Q: The target is the bacterial RQC P-site tRNA stabilizing factor: MRLDKYLKVSRIIKRRTIANELCDAKHVSVNGKVQRASYDVKEGDVIEIRMGERIIKVQVLNVLEHATKVNANEMYKPL

The starting binder is an antibody Fv: VH: EVKLLESGGGLVQPGGSQKLSCAASGFTFSKYFMSWVRQAPGKGLEWIGEIYPKNGQTNYTPSLKDKFIISRDNAKNTLYLQMSKVRSEDTALYYCARVSLKGFSYWGQGTTLTVSS VL: DIVMTQAAFSNPVTLGTSASISCRSSKSLALNDDLTLLYWYLQKPGQSPQLLIYQASNRLSGVPDRFSSSGSGTDFTLRISRVEAEDVGVYYCAQFLEAPYTFGGGTKLEIK

Structure prediction before any mutation:
Amino acid sequence: MRLDKYLKVSRIIKRRTIANELCDAKHVSVNGKVQRASYDVKEGDVIEIRMGERIIKVQVLNVLEHATKVNANEMYKPL
Amino acid sequence: EVKLLESGGGLVQPGGSQKLSCAASGFTFSKYFMSWVRQAPGKGLEWIGEIYPKNGQTNYTPSLKDKFIISRDNAKNTLYLQMSKVRSEDTALYYCARVSLKGFSYWGQGTTLTVSS
Amino acid sequence: DIVMTQAAFSNPVTLGTSASISCRSSKSLALNDDLTLLYWYLQKPGQSPQLLIYQASNRLSGVPDRFSSSGSGTDFTLRISRVEAEDVGVYYCAQFLEAPYTFGGGTKLEIK
Repeated sequence: MRLDKYLKVSRIIKRRTIANELCDAKHVSVNGKVQRASYDVKEGDVIEIRMGERIIKVQVLNVLEHATKVNANEMYKPL
Repeated sequence: EVKLLESGGGLVQPGGSQKLSCAASGFTFSKYFMSWVRQAPGKGLEWIGEIYPKNGQTNYTPSLKDKFIISRDNAKNTLYLQMSKVRSEDTALYYCARVSLKGFSYWGQGTTLTVSS
Repeated sequence: DIVMTQAAFSNPVTLGTSASISCRSSKSLALNDDLTLLYWYLQKPGQSPQLLIYQASNRLSGVPDRFSSSGSGTDFTLRISRVEAEDVGVYYCAQFLEAPYTFGGGTKLEIK
């Protein structure tokens, strides 16, 4: 799954266009390396997102093509 | 039905070692982070650490990381806590818990470690 | 480390009345605008902790609707309407925003 789609489906980032813009602005890294919106997210990946002053750091637990609000919370774990 | 059962507690001399076990059933154990949490007599809850389901990567409360080793055997659906150089303040009830974004929603009943002076 | 602060005792309550338990964090527990990683547990006498409220406001399935949680940022309140004898125990708040995950010291609910 694309990184921008993963961030939206997991509800870490509410809007896919914002997730895409954060990737394009190089505010998203995976396993310590800045990644493009097209990066293929894998279970176990550590994603770090800079959102102004706030830094969000999570580990990917599941990659679900379609997630409800309830099961989106099972897609990652905060670090 | 999710079930967690801790064992391996008991009486240990100061400076000794002990290995606790947590038997898991009712879920795909290899998919979940697992944690150990302890509770000293009359005290609150203290997170010890966690272990990643696939590669065995661990994370600990910093003050505890030199004393405790968390491991897992996914083939046996078992979580472990190896304790070394135990001291009287390690006397506690030790719980295992399944981790998700819902927090610790499943807990075992705990096993008691008593470190006698 | 995020410090979670609770008073050790609630004000004693009469059965059937409301109780409130406060929790304060040393840092905002918001992951994003929609998600706050604050959790409430009850430990009844002689039992393991049980989850009541996850992500600040969500009641776990099977938890009575007389339990609710409110608050934002760093200040949170668990409210128990129509307190019953079975609600006796120690209530812990906890944060899951960043490791090490931390619990409050616990608040003992007392019945008059």

Where do they meet?

A: Mostly along the target's I56–L61 and N73–P78 stretches. Target K77 is central, forming a salt bridge with heavy E50 and lying against heavy F33, heavy V99 and light Y101. Binder residues are marked heavy or light and numbered sequentially along each chain; unmarked residues are the target's. All structures and changes in binding here are predictions, not measurements.

Q: Heavy L101, in CDR-H3, rests against N73, Y76 and P78. What does L101G do?

A: The modelled interaction gets stronger, making this the running best. The binder shifts, and the glycine forms backbone-to-backbone hydrogen bonds with N73 and Y76. Heavy K31 gains a salt bridge to E43, while light L31 leaves Y76. Removing the side chain probably lets the backbones approach.

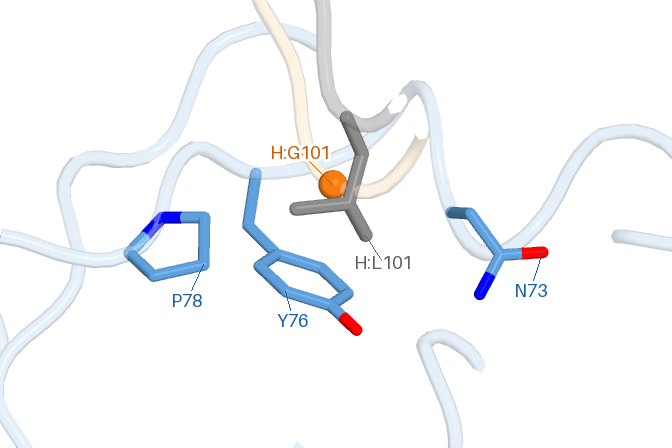
Heavy L101G beside N73, Y76 and P78, with the old residue gray, the new orange and the target blue. These views use one predicted model apiece and draw its polar contacts as dashes; the text goes by what most predictions agree on, which may be fewer bonds.

Q: Heavy Y32 grazes L61, N62 and E74, light A30 has a backbone hydrogen bond to R54, and light L97 brushes R54 and L79. What about heavy Y32W and G101L with light A30I and L97K?

A: Predicted binding is far weaker, with no reliable placement. Restoring leucine may disrupt the backbone bonds, but the mutations cannot be separated.

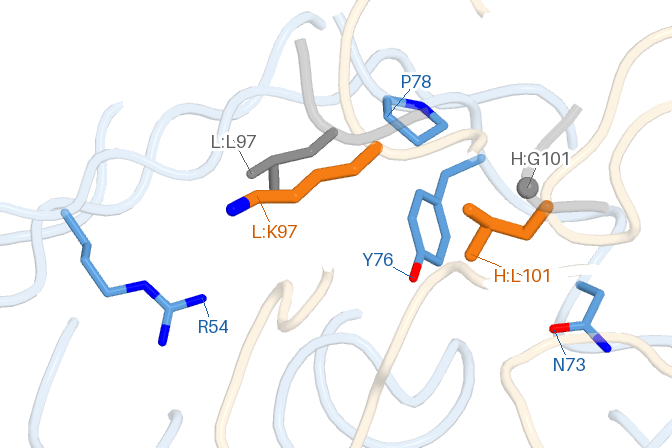
Heavy G101L and light L97K with R54, N73, Y76 and P78.

Q: Heavy K31 pairs with E43, and heavy Y52 touches L79. How do K31W and Y52L fare?

A: They greatly weaken the modelled interaction and leave the pose uncertain. Losing the charge pair or the tyrosine ring could be responsible.

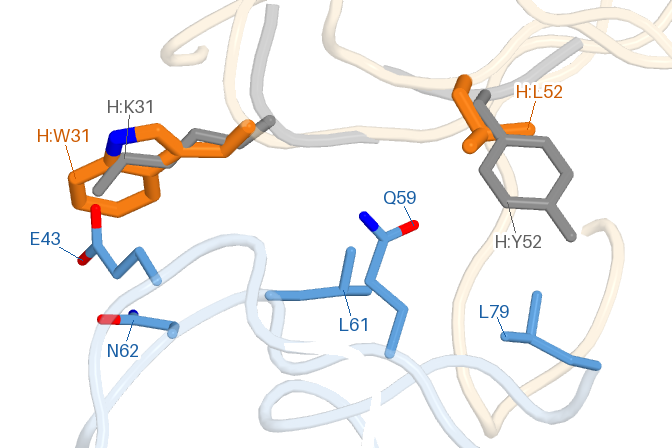
Heavy K31W and Y52L near E43, Q59 and L79.

Q: Suppose heavy G101L, at the backbone contact with N73 and Y76, accompanies light L31Y, whose leucine touches I56?

A: The computed interaction is much weaker, with no dependable pose. Heavy L101 is again suspect, though the starting design accommodates it.

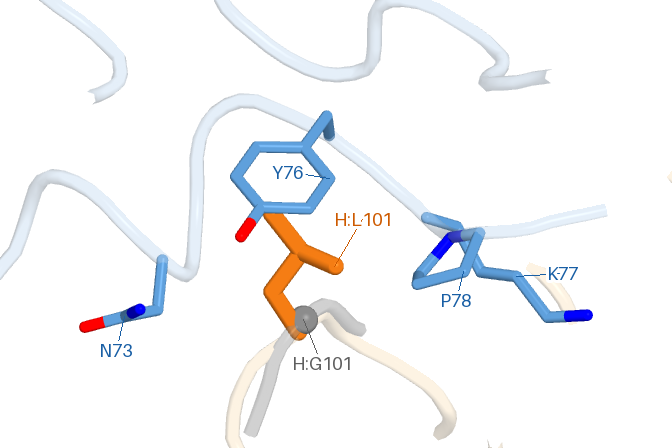
Heavy G101L overlaid on the earlier pose, beside N73, Y76, K77 and P78.

Q: Heavy F33 contacts Q59, L61, K77 and L79; heavy S100 hydrogen-bonds to E74, which heavy S105 grazes. What of heavy F33T, S100L and S105A, plus light L31F beside I56?

A: Modelled binding weakens sharply, and no clear arrangement emerges. Losing both aromatic packing and a hydrogen bond is a plausible cause.

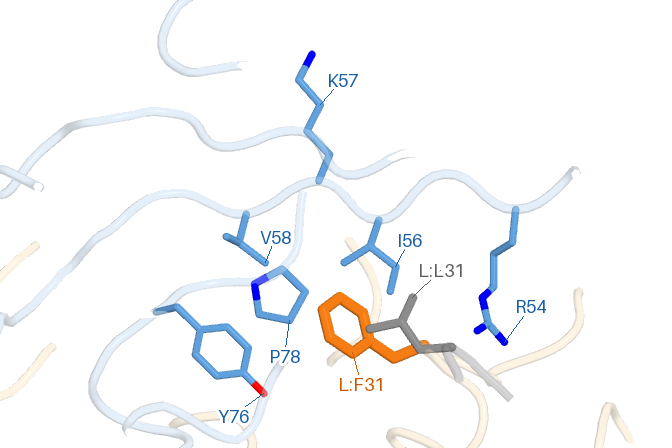
Light L31F near R54, I56, V58 and P78.

Q: Heavy K102 forms a salt bridge with E74, touches N73 and hydrogen-bonds to the V70 backbone. And K102H?

A: The modelled interaction gets weaker, and its geometry is uncertain. A rigid ring may position its polar atoms poorly here.

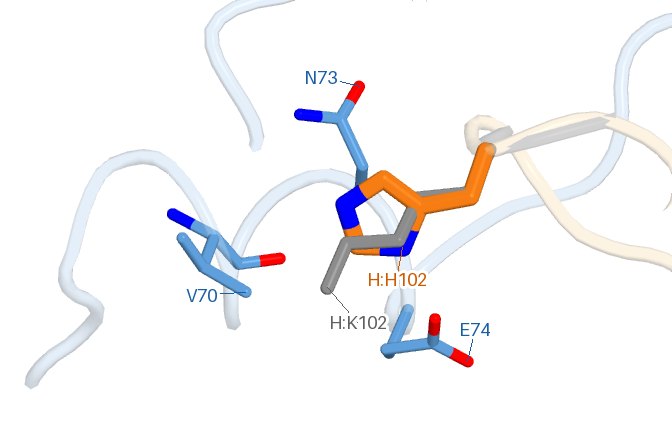
Heavy K102H with V70, N73 and E74.

Q: What does heavy S100Q do, replacing the serine bonded to E74?

A: It makes predicted binding far weaker, without a trustworthy pose. Glutamine can also hydrogen-bond, so size is the likelier problem.

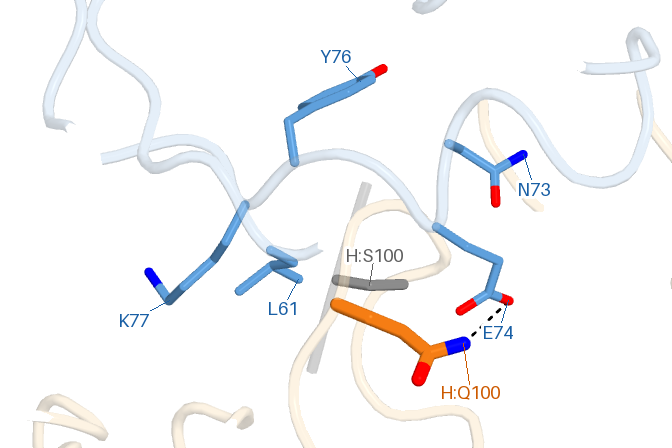
Heavy S100Q near L61, N73, E74 and K77.

Q: Light L31 touches I56, and light L97 skims R54 and L79. What about L31F with L97Y?

A: This pair strengthens the modelled interaction and joins the running best. Both rings keep the leucines' partners, and light Y101 gains packing against K77. They may fill space better, but neither can be credited alone.

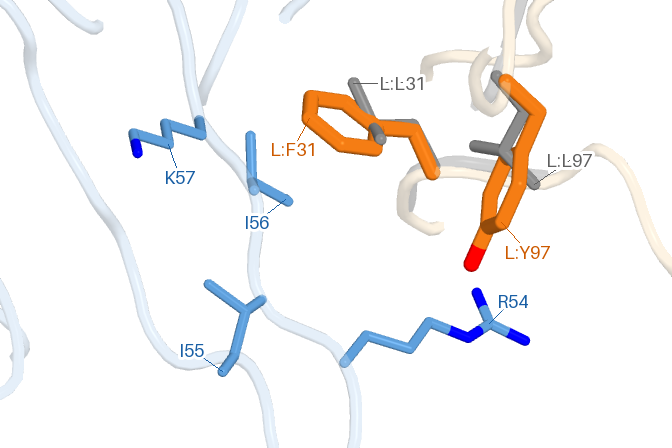
Light L31F and L97Y beside R54, I55, I56 and K57.

Q: Heavy F33 lies against Q59, L61, K77 and L79, while heavy R98 forms a salt bridge with E74. What follows from F33L and R98Y?

A: A much weaker computed interaction, with no settled placement. The variant removes a broad ring and a complementary charge, and either could matter.

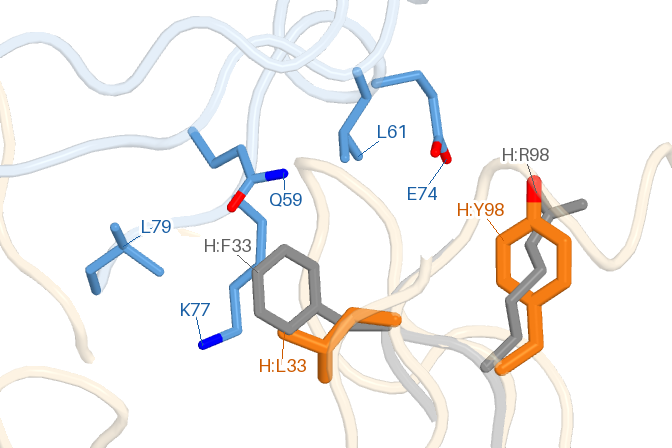
Heavy F33L and R98Y overlaid on the earlier pose, with Q59, L61, E74, K77 and L79.

Q: Light L60, in CDR-L2, has no consistent target contact. Does L60F matter?

A: The modelled interaction gets stronger, so the mutation is carried forward. The phenylalanine has no steady partner either. Elsewhere, heavy Y52 meets Q59, light N32 meets M51 and light L37 meets I56. The effect may be indirect; the contacts do not clearly explain it.

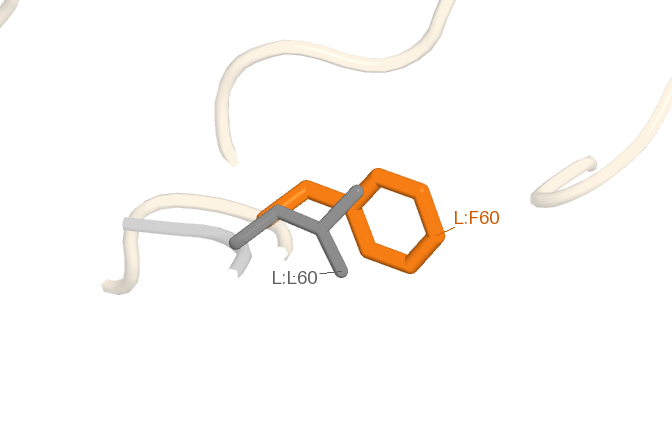
Light L60F, with no target residue close enough to draw.

Q: Heavy S100 bonds to E74, light D34 touches K14, light L35 touches I12, and light Y97 grazes R54, I55 and L79. How about heavy S100I with light D34E, L35Y and Y97R?

A: Predicted binding becomes far weaker, and the pose is unresolved. Crowding at heavy 100 would fit the glutamine result, though the other mutations may contribute.

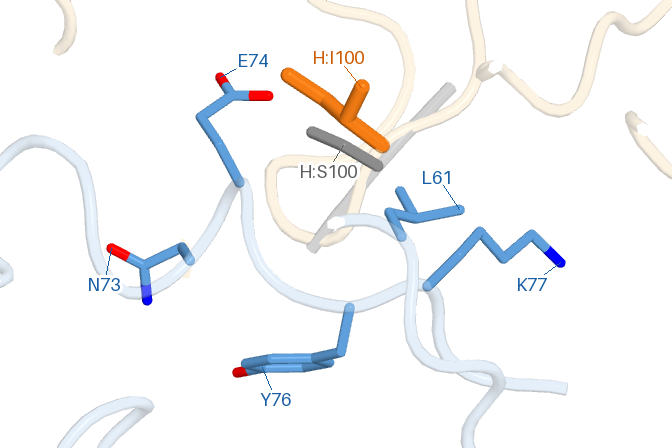
Heavy S100I overlaid on the earlier pose, near L61, N73, E74 and K77.

Q: Heavy K102 contacts V70, N73 and E74. Light F31 covers I49, M51 and R54 through I56, light N32 meets M51 and the I12 backbone, and light E98 brushes L79. What of heavy K102N with light F31Y, N32S and E98K?

A: Together they strengthen the modelled interaction and become the running best. Heavy N102 loses the salt bridge but hydrogen-bonds to N73, E74 and the V70 backbone. Light Y31 lies against I56 and P78 and bonds to the K57 backbone, light S32 touches I56, and light K98 has no steady partner. Light F60 now reaches V70. The new hydrogen bonds may help, but no mutation is isolated.

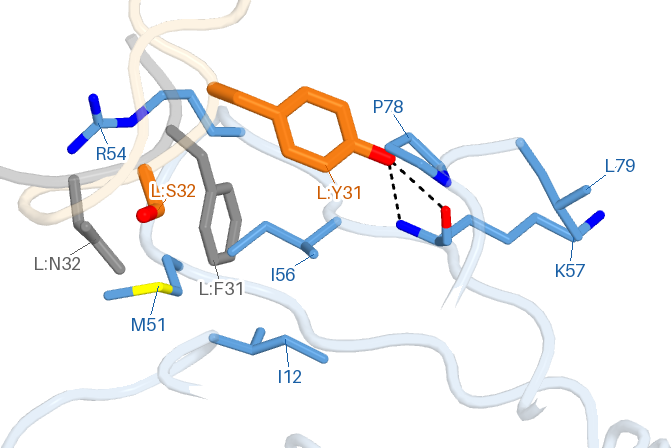
Light F31Y and N32S among I12, M51, I56, K57 and P78.

Q: Heavy V99 rests on K77. What happens with V99Y?

A: The computed interaction weakens greatly. Tyrosine still touches K77, but light D34 loses its bond to the K14 backbone and light F60 leaves V70. The extra bulk may disturb the wider fit.

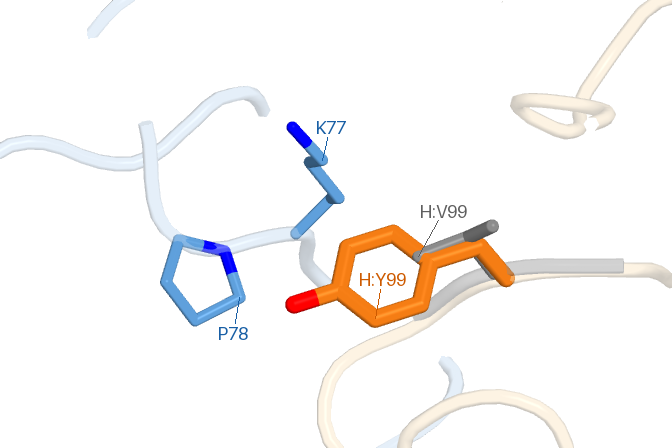
Heavy V99Y beside K77 and P78.

Q: Light Y31 touches I56 and P78 and bonds to the K57 backbone. And Y31F alone?

A: Modelled binding is about unchanged, and the running best stays. Phenylalanine contacts I56, V58 and P78 without that bond, suggesting the hydroxyl is dispensable.

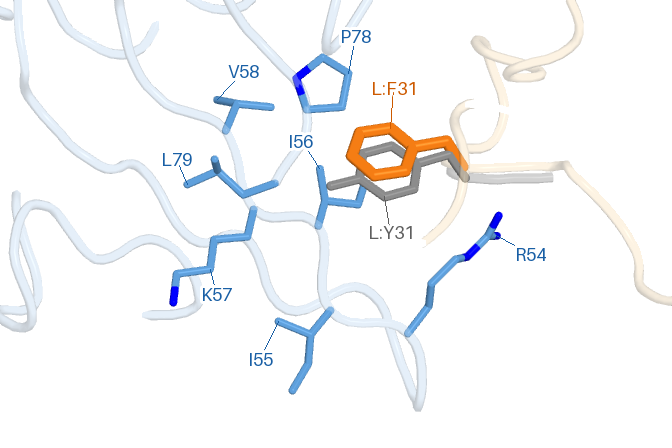
Light Y31F with I56, K57, V58 and P78.

Q: Heavy G101 bonds to the N73 and Y76 backbones. What does G101R give?

A: A far weaker modelled interaction, lacking a credible pose. As with leucine, a large side chain probably obstructs the close approach.

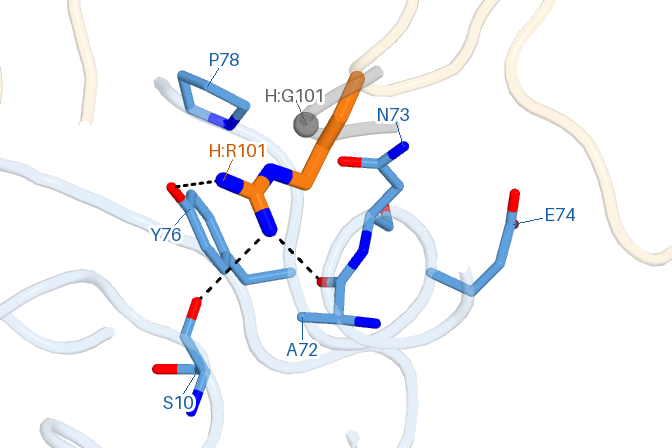
Heavy G101R near N73, E74, Y76 and P78.

Q: Light D34 touches K14 and hydrogen-bonds to its backbone. How does D34E compare?

A: Predicted binding holds roughly level, so aspartate stays. Glutamate keeps the packing but loses the bond, perhaps offset by a new one between light N58 and K69.

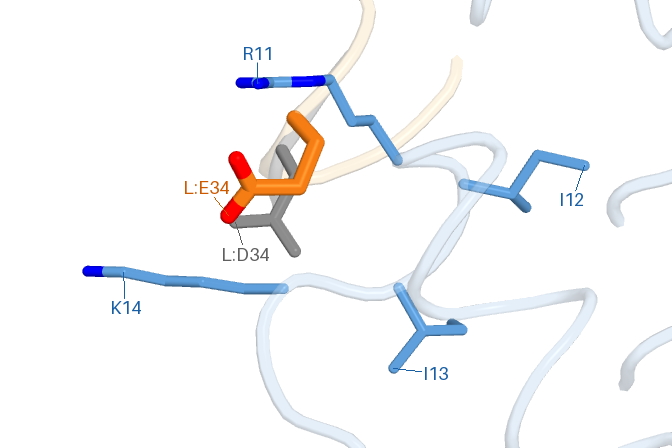
Light D34E beside R11, I12, I13 and K14.

Q: Heavy P53, in CDR-H2, only skims Q59 and L61. What about P53Y?

A: The modelled interaction gets much weaker. Tyrosine lies against both and bonds to the G44 and V60 backbones, while heavy Y52 leaves L79. The added contacts do not explain the result; proline may be holding the loop's shape.

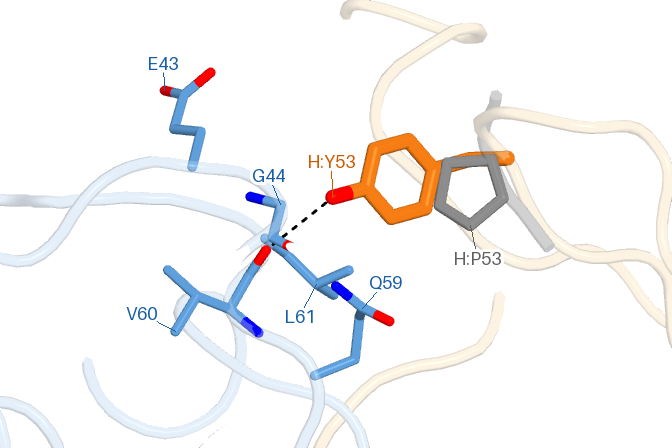
Heavy P53Y with G44, Q59, V60 and L61.

Q: Light Y31 contacts I56, K57 and P78, and light S32 touches I56. What if they revert through Y31F and S32N?

A: There is little change in computed binding, and the running best stands. The ring returns toward I49 and M51, and asparagine regains the I12 backbone. The earlier gain therefore probably owes more to heavy K102N or light E98K.

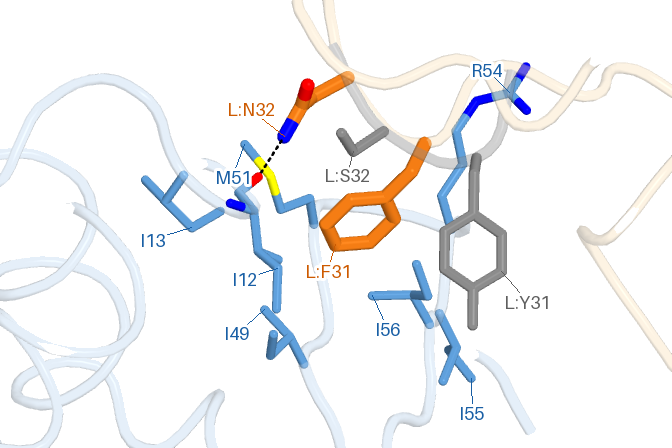
Light Y31F and S32N among I12, I49, M51, R54 and I56.

Q: Which design is best overall?

A: The one carrying heavy L101G and K102N with light L31Y, N32S, L60F, L97Y and E98K. Its modelled interaction is far stronger than the starting design's, and the interface is predicted with moderate confidence.

Its sequence is: VH: EVKLLESGGGLVQPGGSQKLSCAASGFTFSKYFMSWVRQAPGKGLEWIGEIYPKNGQTNYTPSLKDKFIISRDNAKNTLYLQMSKVRSEDTALYYCARVSGNGFSYWGQGTTLTVSS VL: DIVMTQAAFSNPVTLGTSASISCRSSKSLAYSDDLTLLYWYLQKPGQSPQLLIYQASNRFSGVPDRFSSSGSGTDFTLRISRVEAEDVGVYYCAQFYKAPYTFGGGTKLEIK

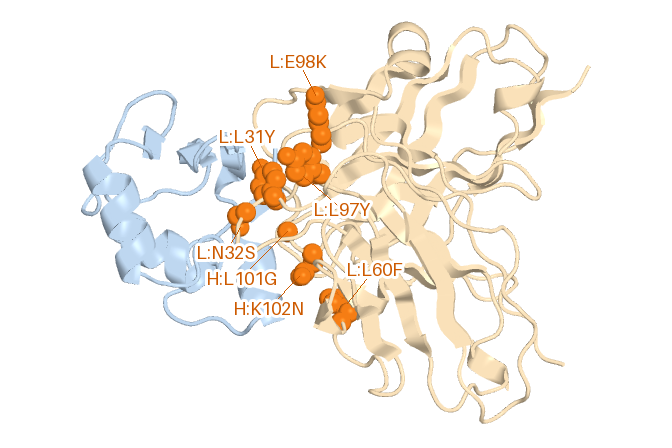
The whole complex, with the target pale blue, the binder pale orange and side chains that differ from the start as orange spheres.

Q: What does this target want from a binder?

A: The predictions favor a compact CDR-H3 against V70 through K77: valine at heavy 99, serine at heavy 100 for E74, and glycine at heavy 101 for backbone bonding. Heavy R98 supplies a charge for E74, while heavy 102 accommodates a neutral hydrogen-bonding asparagine. Around K77, they favor keeping acidic heavy E50 and aromatic heavy F33 and light Y101, with heavy K31 pairing with E43 nearby. At light 31, either phenylalanine or tyrosine suits the I56 patch, and phenylalanine is preferred at light 60.

They disfavor larger side chains at heavy 99 through 101, histidine at heavy 102, and tyrosine in place of heavy P53, even though it adds contacts.